# Tuning a nanobody against a DUF433 protein

The target is a DUF433 domain-containing protein from Anaerolineae.

Target sequence: MADQPLTLDLTKYIEKRHFGERPHIRGRRIPVALIADARHKQALDITELMEAYTLTEAEVLAALLYYAENQAEIDRYERAYADASTEDWVAHGDDSFLLR

Starting nanobody, numbered sequentially: QVQLQESGGGLVQAGGSLRLSCAASGSIFRIKSMDWDRQAPGKQRELVATIYGNGNTQYADSVKGRFTISRDNAKNTVYLQMNSLKPEDTAVYYCNAEIKLRGGVVRLYWGQGTQVTVSS

Modelled complex:
Amino acid sequence: MADQPLTLDLTKYIEKRHFGERPHIRGRRIPVALIADARHKQALDITELMEAYTLTEAEVLAALLYYAENQAEIDRYERAYADASTEDWVAHGDDSFLLR
Amino acid sequence: QVQLQESGGGLVQAGGSLRLSCAASGSIFRIKSMDWDRQAPGKQRELVATIYGNGNTQYADSVKGRFTISRDNAKNTVYLQMNSLKPEDTAVYYCNAEIKLRGGVVRLYWGQGTQVTVSS
Repeated sequence: MADQPLTLDLTKYIEKRHFGERPHIRGRRIPVALIADARHKQALDITELMEAYTLTEAEVLAALLYYAENQAEIDRYERAYADASTEDWVAHGDDSFLLR
Repeated sequence: QVQLQESGGGLVQAGGSLRLSCAASGSIFRIKSMDWDRQAPGKQRELVATIYGNGNTQYADSVKGRFTISRDNAKNTVYLQMNSLKPEDTAVYYCNAEIKLRGGVVRLYWGQGTQVTVSS
């Protein structure tokens, strides 16, 4: 029997959120970038990610694998998203402490 | 904690209008974006409209020209004005927010949904 390549279809777990651009957990609207940031910058482990976002282990691992394989594309979208989101929408009342 | 509360849903005849509201409350530093999604029975959840922190907006093709997303920063509230409603707009509408908390942590929040029913 000839060897068969192993494949994993990440589209079972991942779809694009912002009108075809920003990858997220299918059916859950949780961006891959947010999960990756929580894992890599905030050091949440897999169990903590599952609890924080109410995700299955398979969903968390799929998001992290997707990020690892698509990091440059995702980081490009996240920089563009950050530029679009950096402006003046501060919380009513809470922001008054920061501005005073 | 951050909470999102949708309101403004209801029953309306085709051709009518509704305005949905989503108010954010709690320990919020900045709202990076807010979205409206919808889900009809037996269908997948669909992104309807997004408003970003800088005020830029995006819409699904199915609602362009009929729906308008807007915000009131003083109230931490986003609105979805829905005009020229069609029976296919019938769904539960959810708001989502990507929010930066004090200390730089970014989290996703969502509401419980509000029902919109459009009758012919």

All structures and binding outcomes here are computed, not measured.

## T50→D/Y52→N/E98→F

Does T50→D/Y52→N/E98→F give the target a stronger predicted partner than the starting design?

Result: No, a weaker one. In the starting nanobody, CDR2 residues T50 and Y52 rest against target H18, and Y52 also reaches target Y81 and A84. In CDR3, E98 forms a salt bridge with target R22 and a hydrogen bond with target Y81. Phenylalanine can make neither bond, but the mutant has no reliable pose, so any of the mutations could be responsible. The starting design remains the current lead.

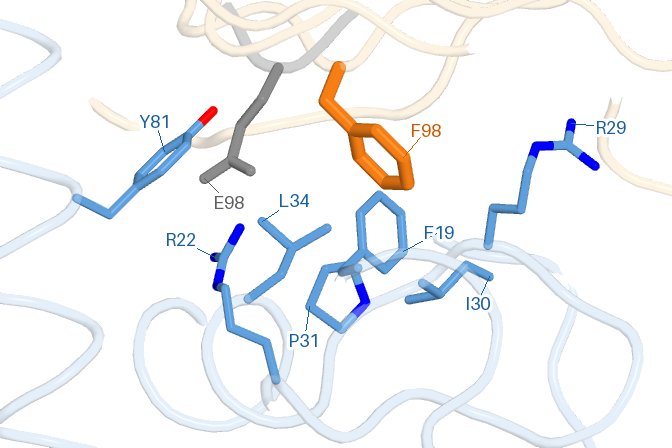
E98→F near target R22, L34 and Y81, with the old side chain gray, the new one orange and target residues blue. Only one of the repeated predictions is pictured each time, with dashes for its possible hydrogen bonds; the text goes by what most predictions agree on, which may be fewer bonds.

## F29→I/T50→V/G53→A

What is the predicted consequence of F29→I/T50→V/G53→A for binding?

Result: Essentially none. In CDR2, A53 fits more snugly than glycine against target S85, E87 and W89, and adds a backbone hydrogen bond to target A84. However, binder positions 50 and 52 lose target H18, so gains and losses may cancel. CDR1 position 29 only grazes the target either way.

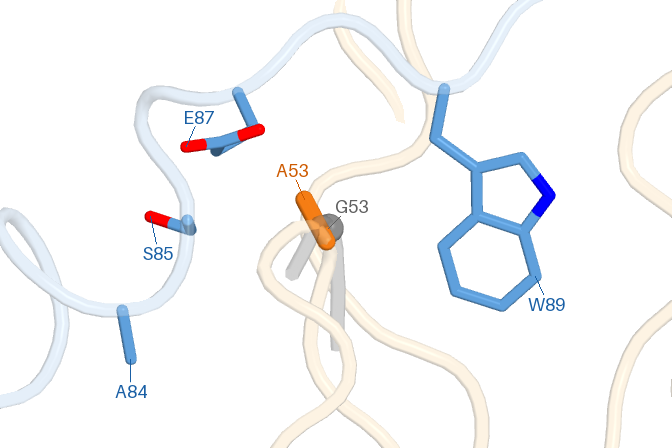
G53→A beside target A84, S85, E87 and W89.

## R30→M/E98→D

What's the modelled binding outcome of R30→M/E98→D?

Result: A reduction, with no dependable pose. Methionine cannot reproduce the hydrogen bond from CDR1's R30 to the backbone of target E87. Aspartate keeps E98's charge but is one carbon shorter, and may fall short of target R22 and Y81.

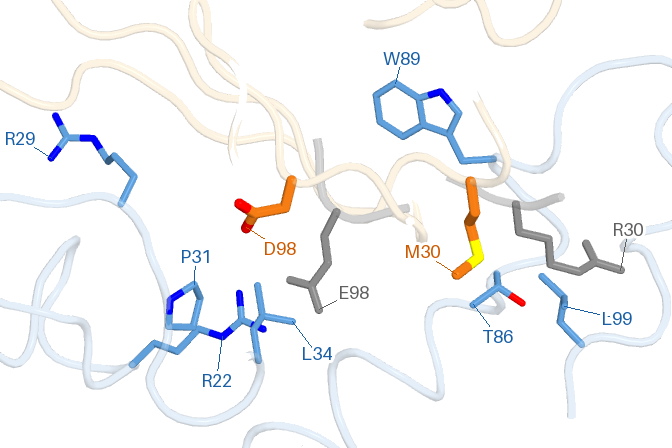
E98→D and R30→M with target R22, L34, T86 and W89.

## K32→F/D35→E

What happens to predicted binding in the K32→F/D35→E mutant?

Result: It likely stays put. In CDR1, F32 keeps lysine's contact with target S85, adds a backbone hydrogen bond there and leans on target Y81. The longer E35 loses aspartate's salt bridge to target R17 and only brushes target R29, perhaps offsetting the gain.

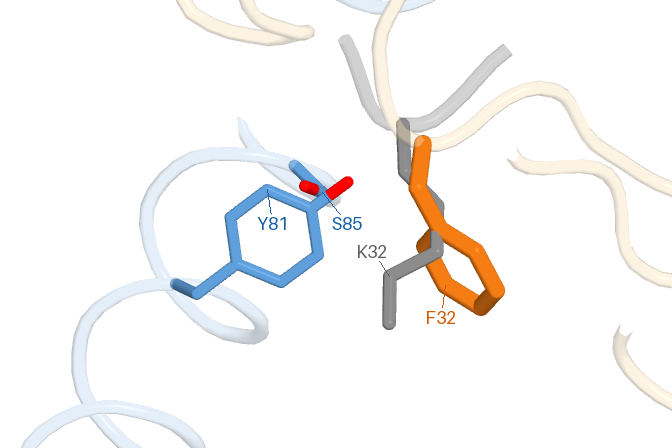
K32→F beside target Y81 and S85.

## I28→F/K32→L/V106→I

Is I28→F/K32→L/V106→I expected to retain less affinity than the current lead?

Result: No, about the same. CDR1 position 28 trades target A91 for H92, while L32 makes the same contacts that phenylalanine did. In CDR3, I106 meets target L34 just as valine does. These positions seem to tolerate the extra hydrophobic bulk without profiting from it.

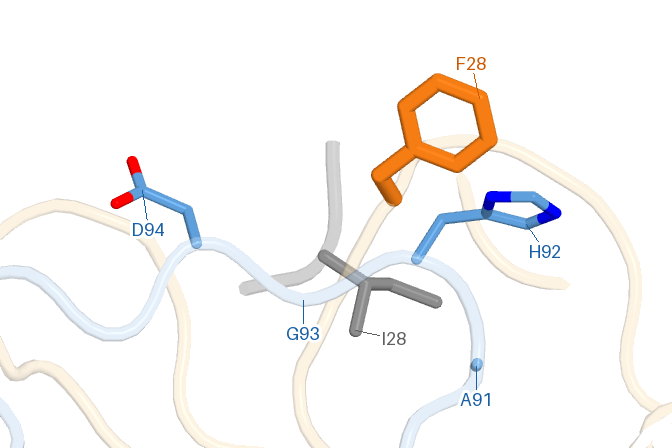
I28→F near target A91, H92, G93 and D94.

## R30→S/K32→L

Does R30→S/K32→L make a stronger predicted partner than the current lead?

Result: No, an equivalent one. The short S30 gives up the hydrogen bond to target E87 and only skims target W89. L32 again lies against target S85 and bonds to it through the backbone.

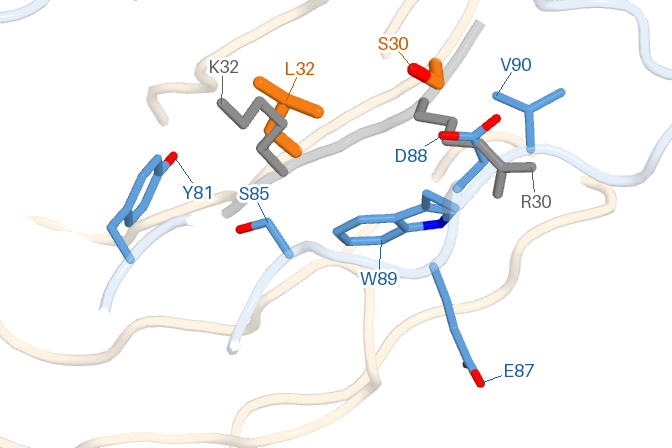
R30→S and K32→L near target S85, E87 and W89.

## R30→P

What consequence is R30→P predicted to have for binding?

Result: Binding is about unchanged. Proline settles against target V90 in place of arginine's bond to target E87. That bond looks dispensable, which points to E98→D as the likelier cause of the loss in R30→M/E98→D.

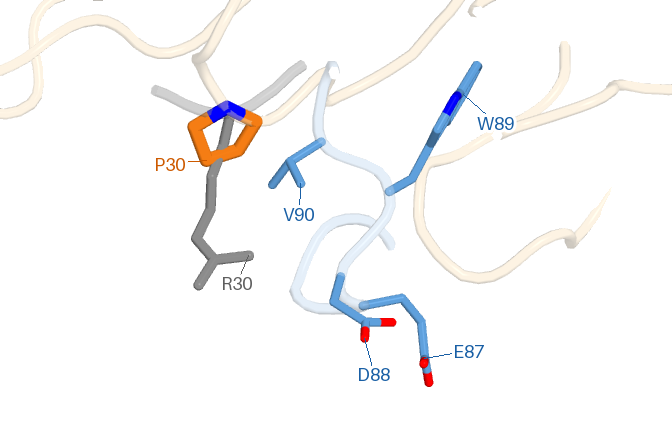
R30→P beside target E87, D88, W89 and V90.

## I28→N/K32→Y/Q58→F

What's the computed binding outcome of I28→N/K32→Y/Q58→F?

Result: A reduction. In the lead, I28 touches target A91, K32 touches target S85, and CDR2's Q58 lies against target F19. The mutant makes the first polar and the others aromatic, and finds no convincing placement. Since position 32 accepted phenylalanine, the other two mutations are more suspect, though neither is tested alone.

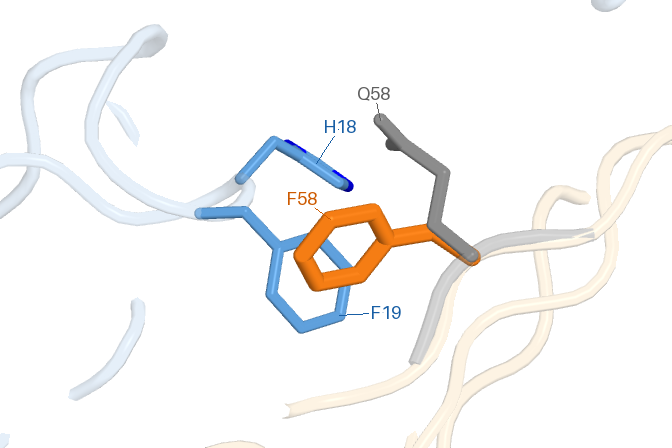
Q58→F near target H18 and F19, with the designs superimposed.

## D35→P/N54→F

What happens to modelled binding with D35→P/N54→F?

Result: It likely goes down, and the pose becomes uncertain. Proline removes D35's salt bridge to target R17 and may distort the binder's strand. In CDR2, phenylalanine replaces the compact N54, which hydrogen-bonds to target A84 through both backbone and side chain. Either change could be costly.

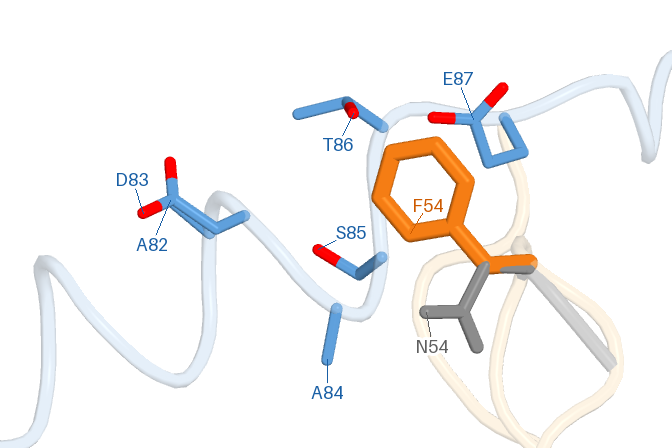
N54→F near target A82 through E87, with the designs superimposed.

## S27→Y/Q58→A

Is S27→Y/Q58→A predicted to retain less affinity than the current lead?

Result: No, it holds about the same. CDR1's S27 only brushes target D94, and tyrosine finds no lasting partner. A58 still reaches target F19, suggesting that a small side chain is enough there.

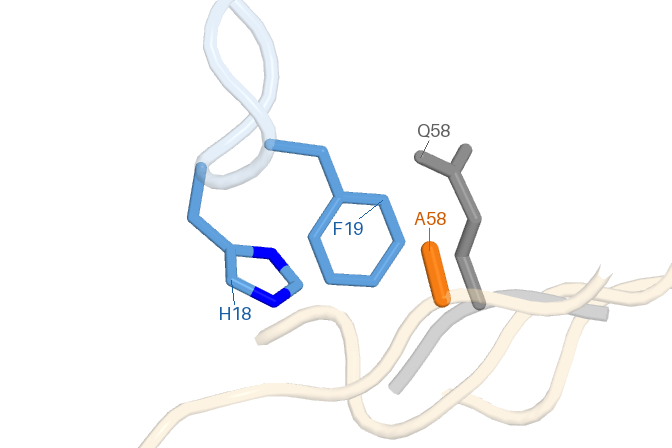
Q58→A beside target H18 and F19.

## N54→G

Does N54→G give the target a stronger partner in the prediction?

Result: No, an equivalent one. Glycine loses asparagine's side-chain contacts but keeps the backbone hydrogen bond to target A84 and adds another to target E87. In this pose, the backbone at position 54 seems to matter more than the side chain.

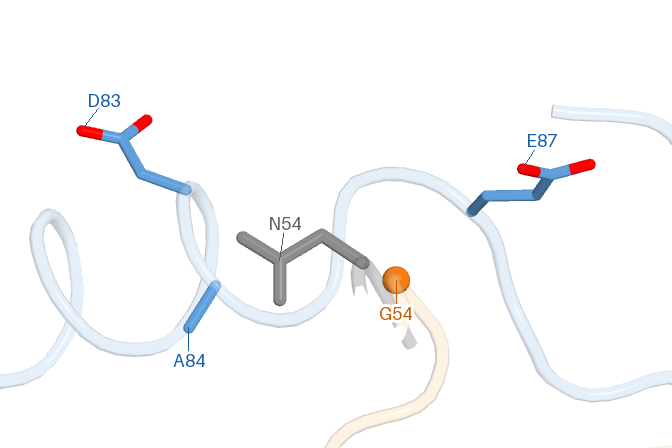
N54→G near target D83, A84 and E87.

## E98→G/V105→Q/L108→T

What does E98→G/V105→Q/L108→T do to predicted binding?

Result: Binding becomes weaker, and no trustworthy pose emerges. All three positions lie in CDR3. Glycine erases E98's bonds to target R22 and Y81, while threonine puts a small polar group where L108 meets the hydrophobic target I30. V105 only grazes target Q42, so its replacement may matter least.

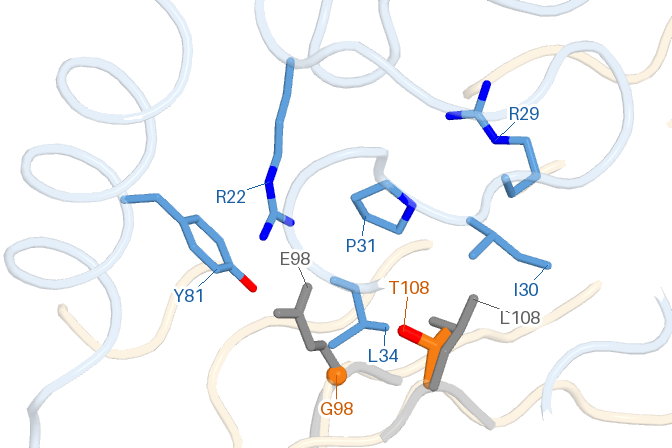
L108→T and E98→G near target R22, I30 and Y81, with the designs superimposed.

## L108→I

What's the predicted binding outcome of L108→I?

Result: An improvement, and this mutant becomes the current lead. Leucine touches target I30, whereas isoleucine nestles against target P31 and L34, where a loop meets a helix. Isoleucine branches closer to the backbone, which may fit this hydrophobic patch better. The pose also shifts, bringing binder R30 against target T86 and taking binder I28 off target A91.

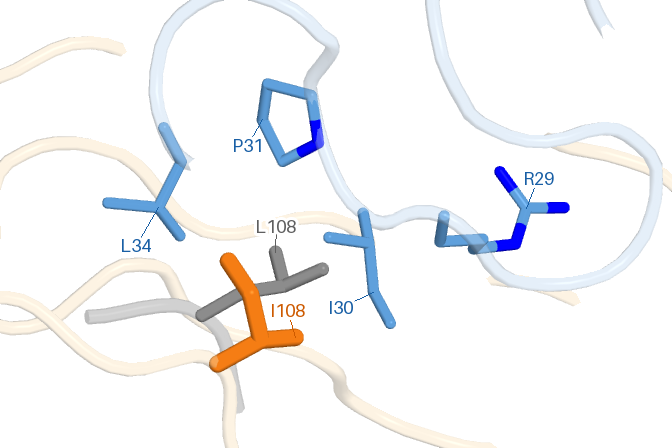
L108→I beside target R29, I30, P31 and L34.

## K32→R/Y52→K/V105→L

What happens to computed binding when K32→R/Y52→K/V105→L is added?

Result: It likely goes up, and all three mutations carry forward. L105 reaches target Y53, where valine had no stable contact. K52 keeps tyrosine's contact with target Y81 and adds target A84. R32 gains a backbone hydrogen bond to target S85, although its charge sits unfavorably close to target R22.

The binder moves again, and its framework residues Q44 and R45 take over target R17 from D37 and L47. The new hydrophobic contact is a plausible contributor, but no mutation can be credited alone.

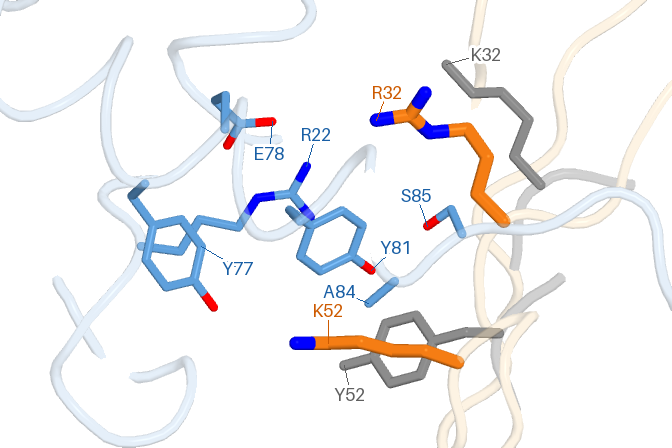
Y52→K and K32→R near target R22, Y81, A84 and S85.

## M34→A/G53→P

Is M34→A/G53→P expected to retain less affinity than the current lead?

Result: No, it holds more, and becomes the new lead. Shrinking CDR1's M34 removes its contact with target W89, and binder I31 lets go of that tryptophan too. P53 exchanges glycine's backbone bond to target T86 for contact with target Y81 and A82, at the end of a helix.

In the shifted pose, binder D35 hydrogen-bonds to target H18 and binder T50 rests against it. Proline may stiffen CDR2 in a useful shape while alanine frees the binder to reseat, but their effects are not separated.

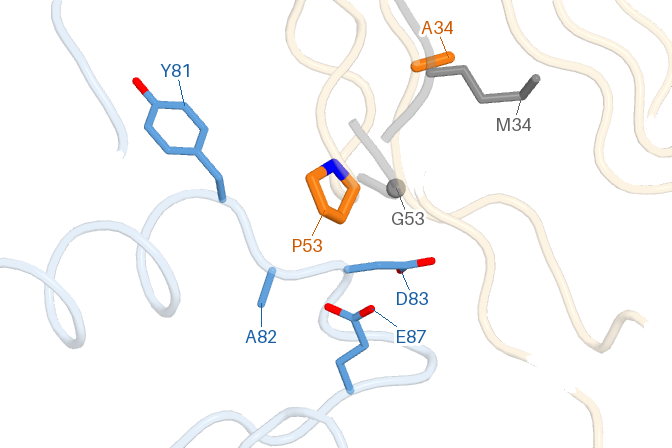
G53→P and M34→A near target Y81, A82, D83 and E87, with the designs superimposed.

## Q58→L/E98→W/G103→Q

Does Q58→L/E98→W/G103→Q make a stronger predicted partner than the current lead?

Result: No, a far weaker one, without a credible pose. Q58 lies against target F19, and CDR3's G103 skims target Q42. E98 pairs with target R22 and touches target L34, so tryptophan both removes a salt bridge and adds bulk. Every mutant that replaces E98 has fared worse, though always alongside other mutations.

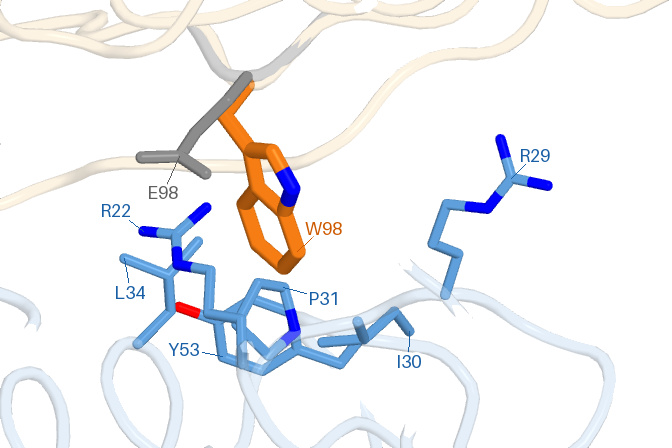
E98→W near target R22, P31 and L34, with the designs superimposed.

## N54→F/I108→L

What consequence does N54→F/I108→L have for modelled binding?

Result: Binding becomes much weaker. F54 touches target Y81, A82 and D83 but loses asparagine's hydrogen bonds to the backbone of target A80 and Y81. L108 keeps only target I30, where isoleucine also covers P31 and L34. Binder K52 loses its salt bridge to target E21 as well. Both mutations may contribute, since isoleucine outperformed leucine on its own and F54 appeared in an earlier weakened mutant.

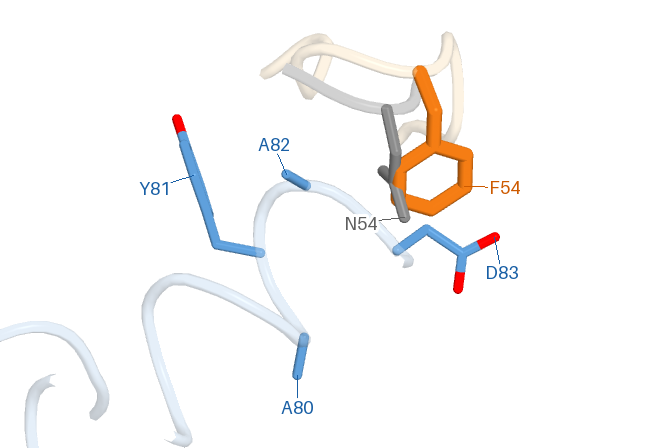
N54→F beside target A80, Y81, A82 and D83.

## R30→K

What's the predicted binding outcome of R30→K?

Result: No meaningful shift, so the lead keeps arginine. The pose moves, and R30's salt bridge to target D83 gives way to a lysine that hydrogen-bonds to the backbone of target S85 and touches target W89. This flexible-looking stretch of the target seems to offer interchangeable partners.

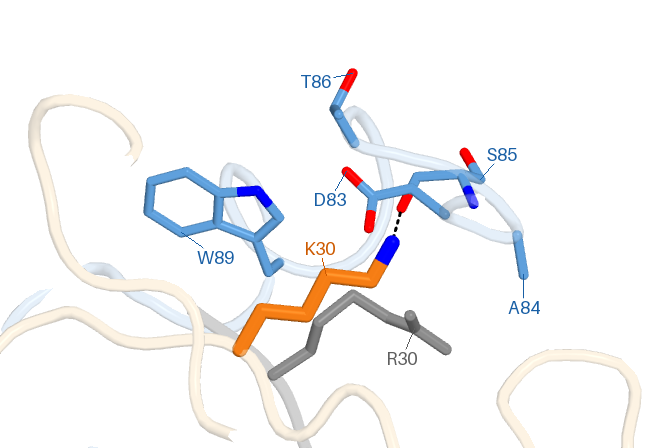
R30→K near target D83, S85 and W89, with the designs superimposed.

## The best design

The best design carries K32→R/M34→A/Y52→K/G53→P/V105→L/L108→I. Its modelled interface is confident, and it is predicted to bind far better than the start.

Its sequence: QVQLQESGGGLVQAGGSLRLSCAASGSIFRIRSADWDRQAPGKQRELVATIKPNGNTQYADSVKGRFTISRDNAKNTVYLQMNSLKPEDTAVYYCNAEIKLRGGLVRIYWGQGTQVTVSS

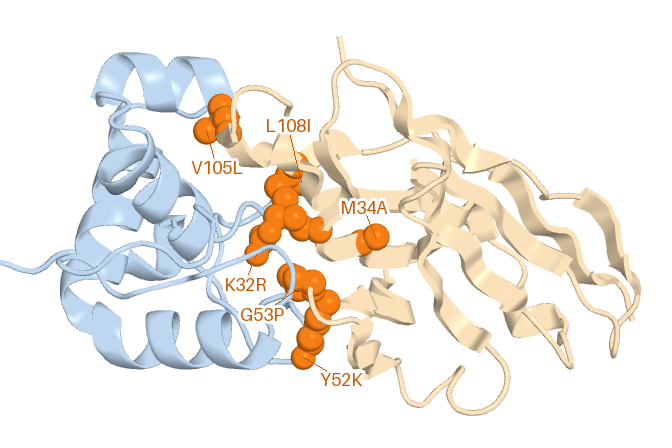
The final complex, with the target pale blue, the binder pale orange and side chains that differ from the start as orange spheres.

## What this target wants

The predictions favor hydrophobic cover for target I30, P31 and L34. Isoleucine at binder position 108 is the only improvement isolated by a single mutation, and binder V106 helps cover target L34.

They also favor acids facing the target's arginines. Binder E98 pairs with target R22, and binder D35 and D37 pair with target R29. Binder L47, T50 and Q58 enclose the target loop bearing H18 and F19.

Around target Y81, the favored CDR2 combines K52, which also pairs with target E21, a rigid P53, and a compact N54 that bonds to the target's backbone. This arrangement arrives together with R32, A34 and L105, so individual contributions remain uncertain. Binder positions 30 and 32 tolerate varied side chains.

The predictions argue against replacing binder E98, even with aspartate, putting phenylalanine at position 54, or giving up isoleucine at 108. The first two warnings rest on combined mutations. Added contacts alone often leave predicted binding unchanged, and each improvement here comes with a shift in how the whole nanobody sits.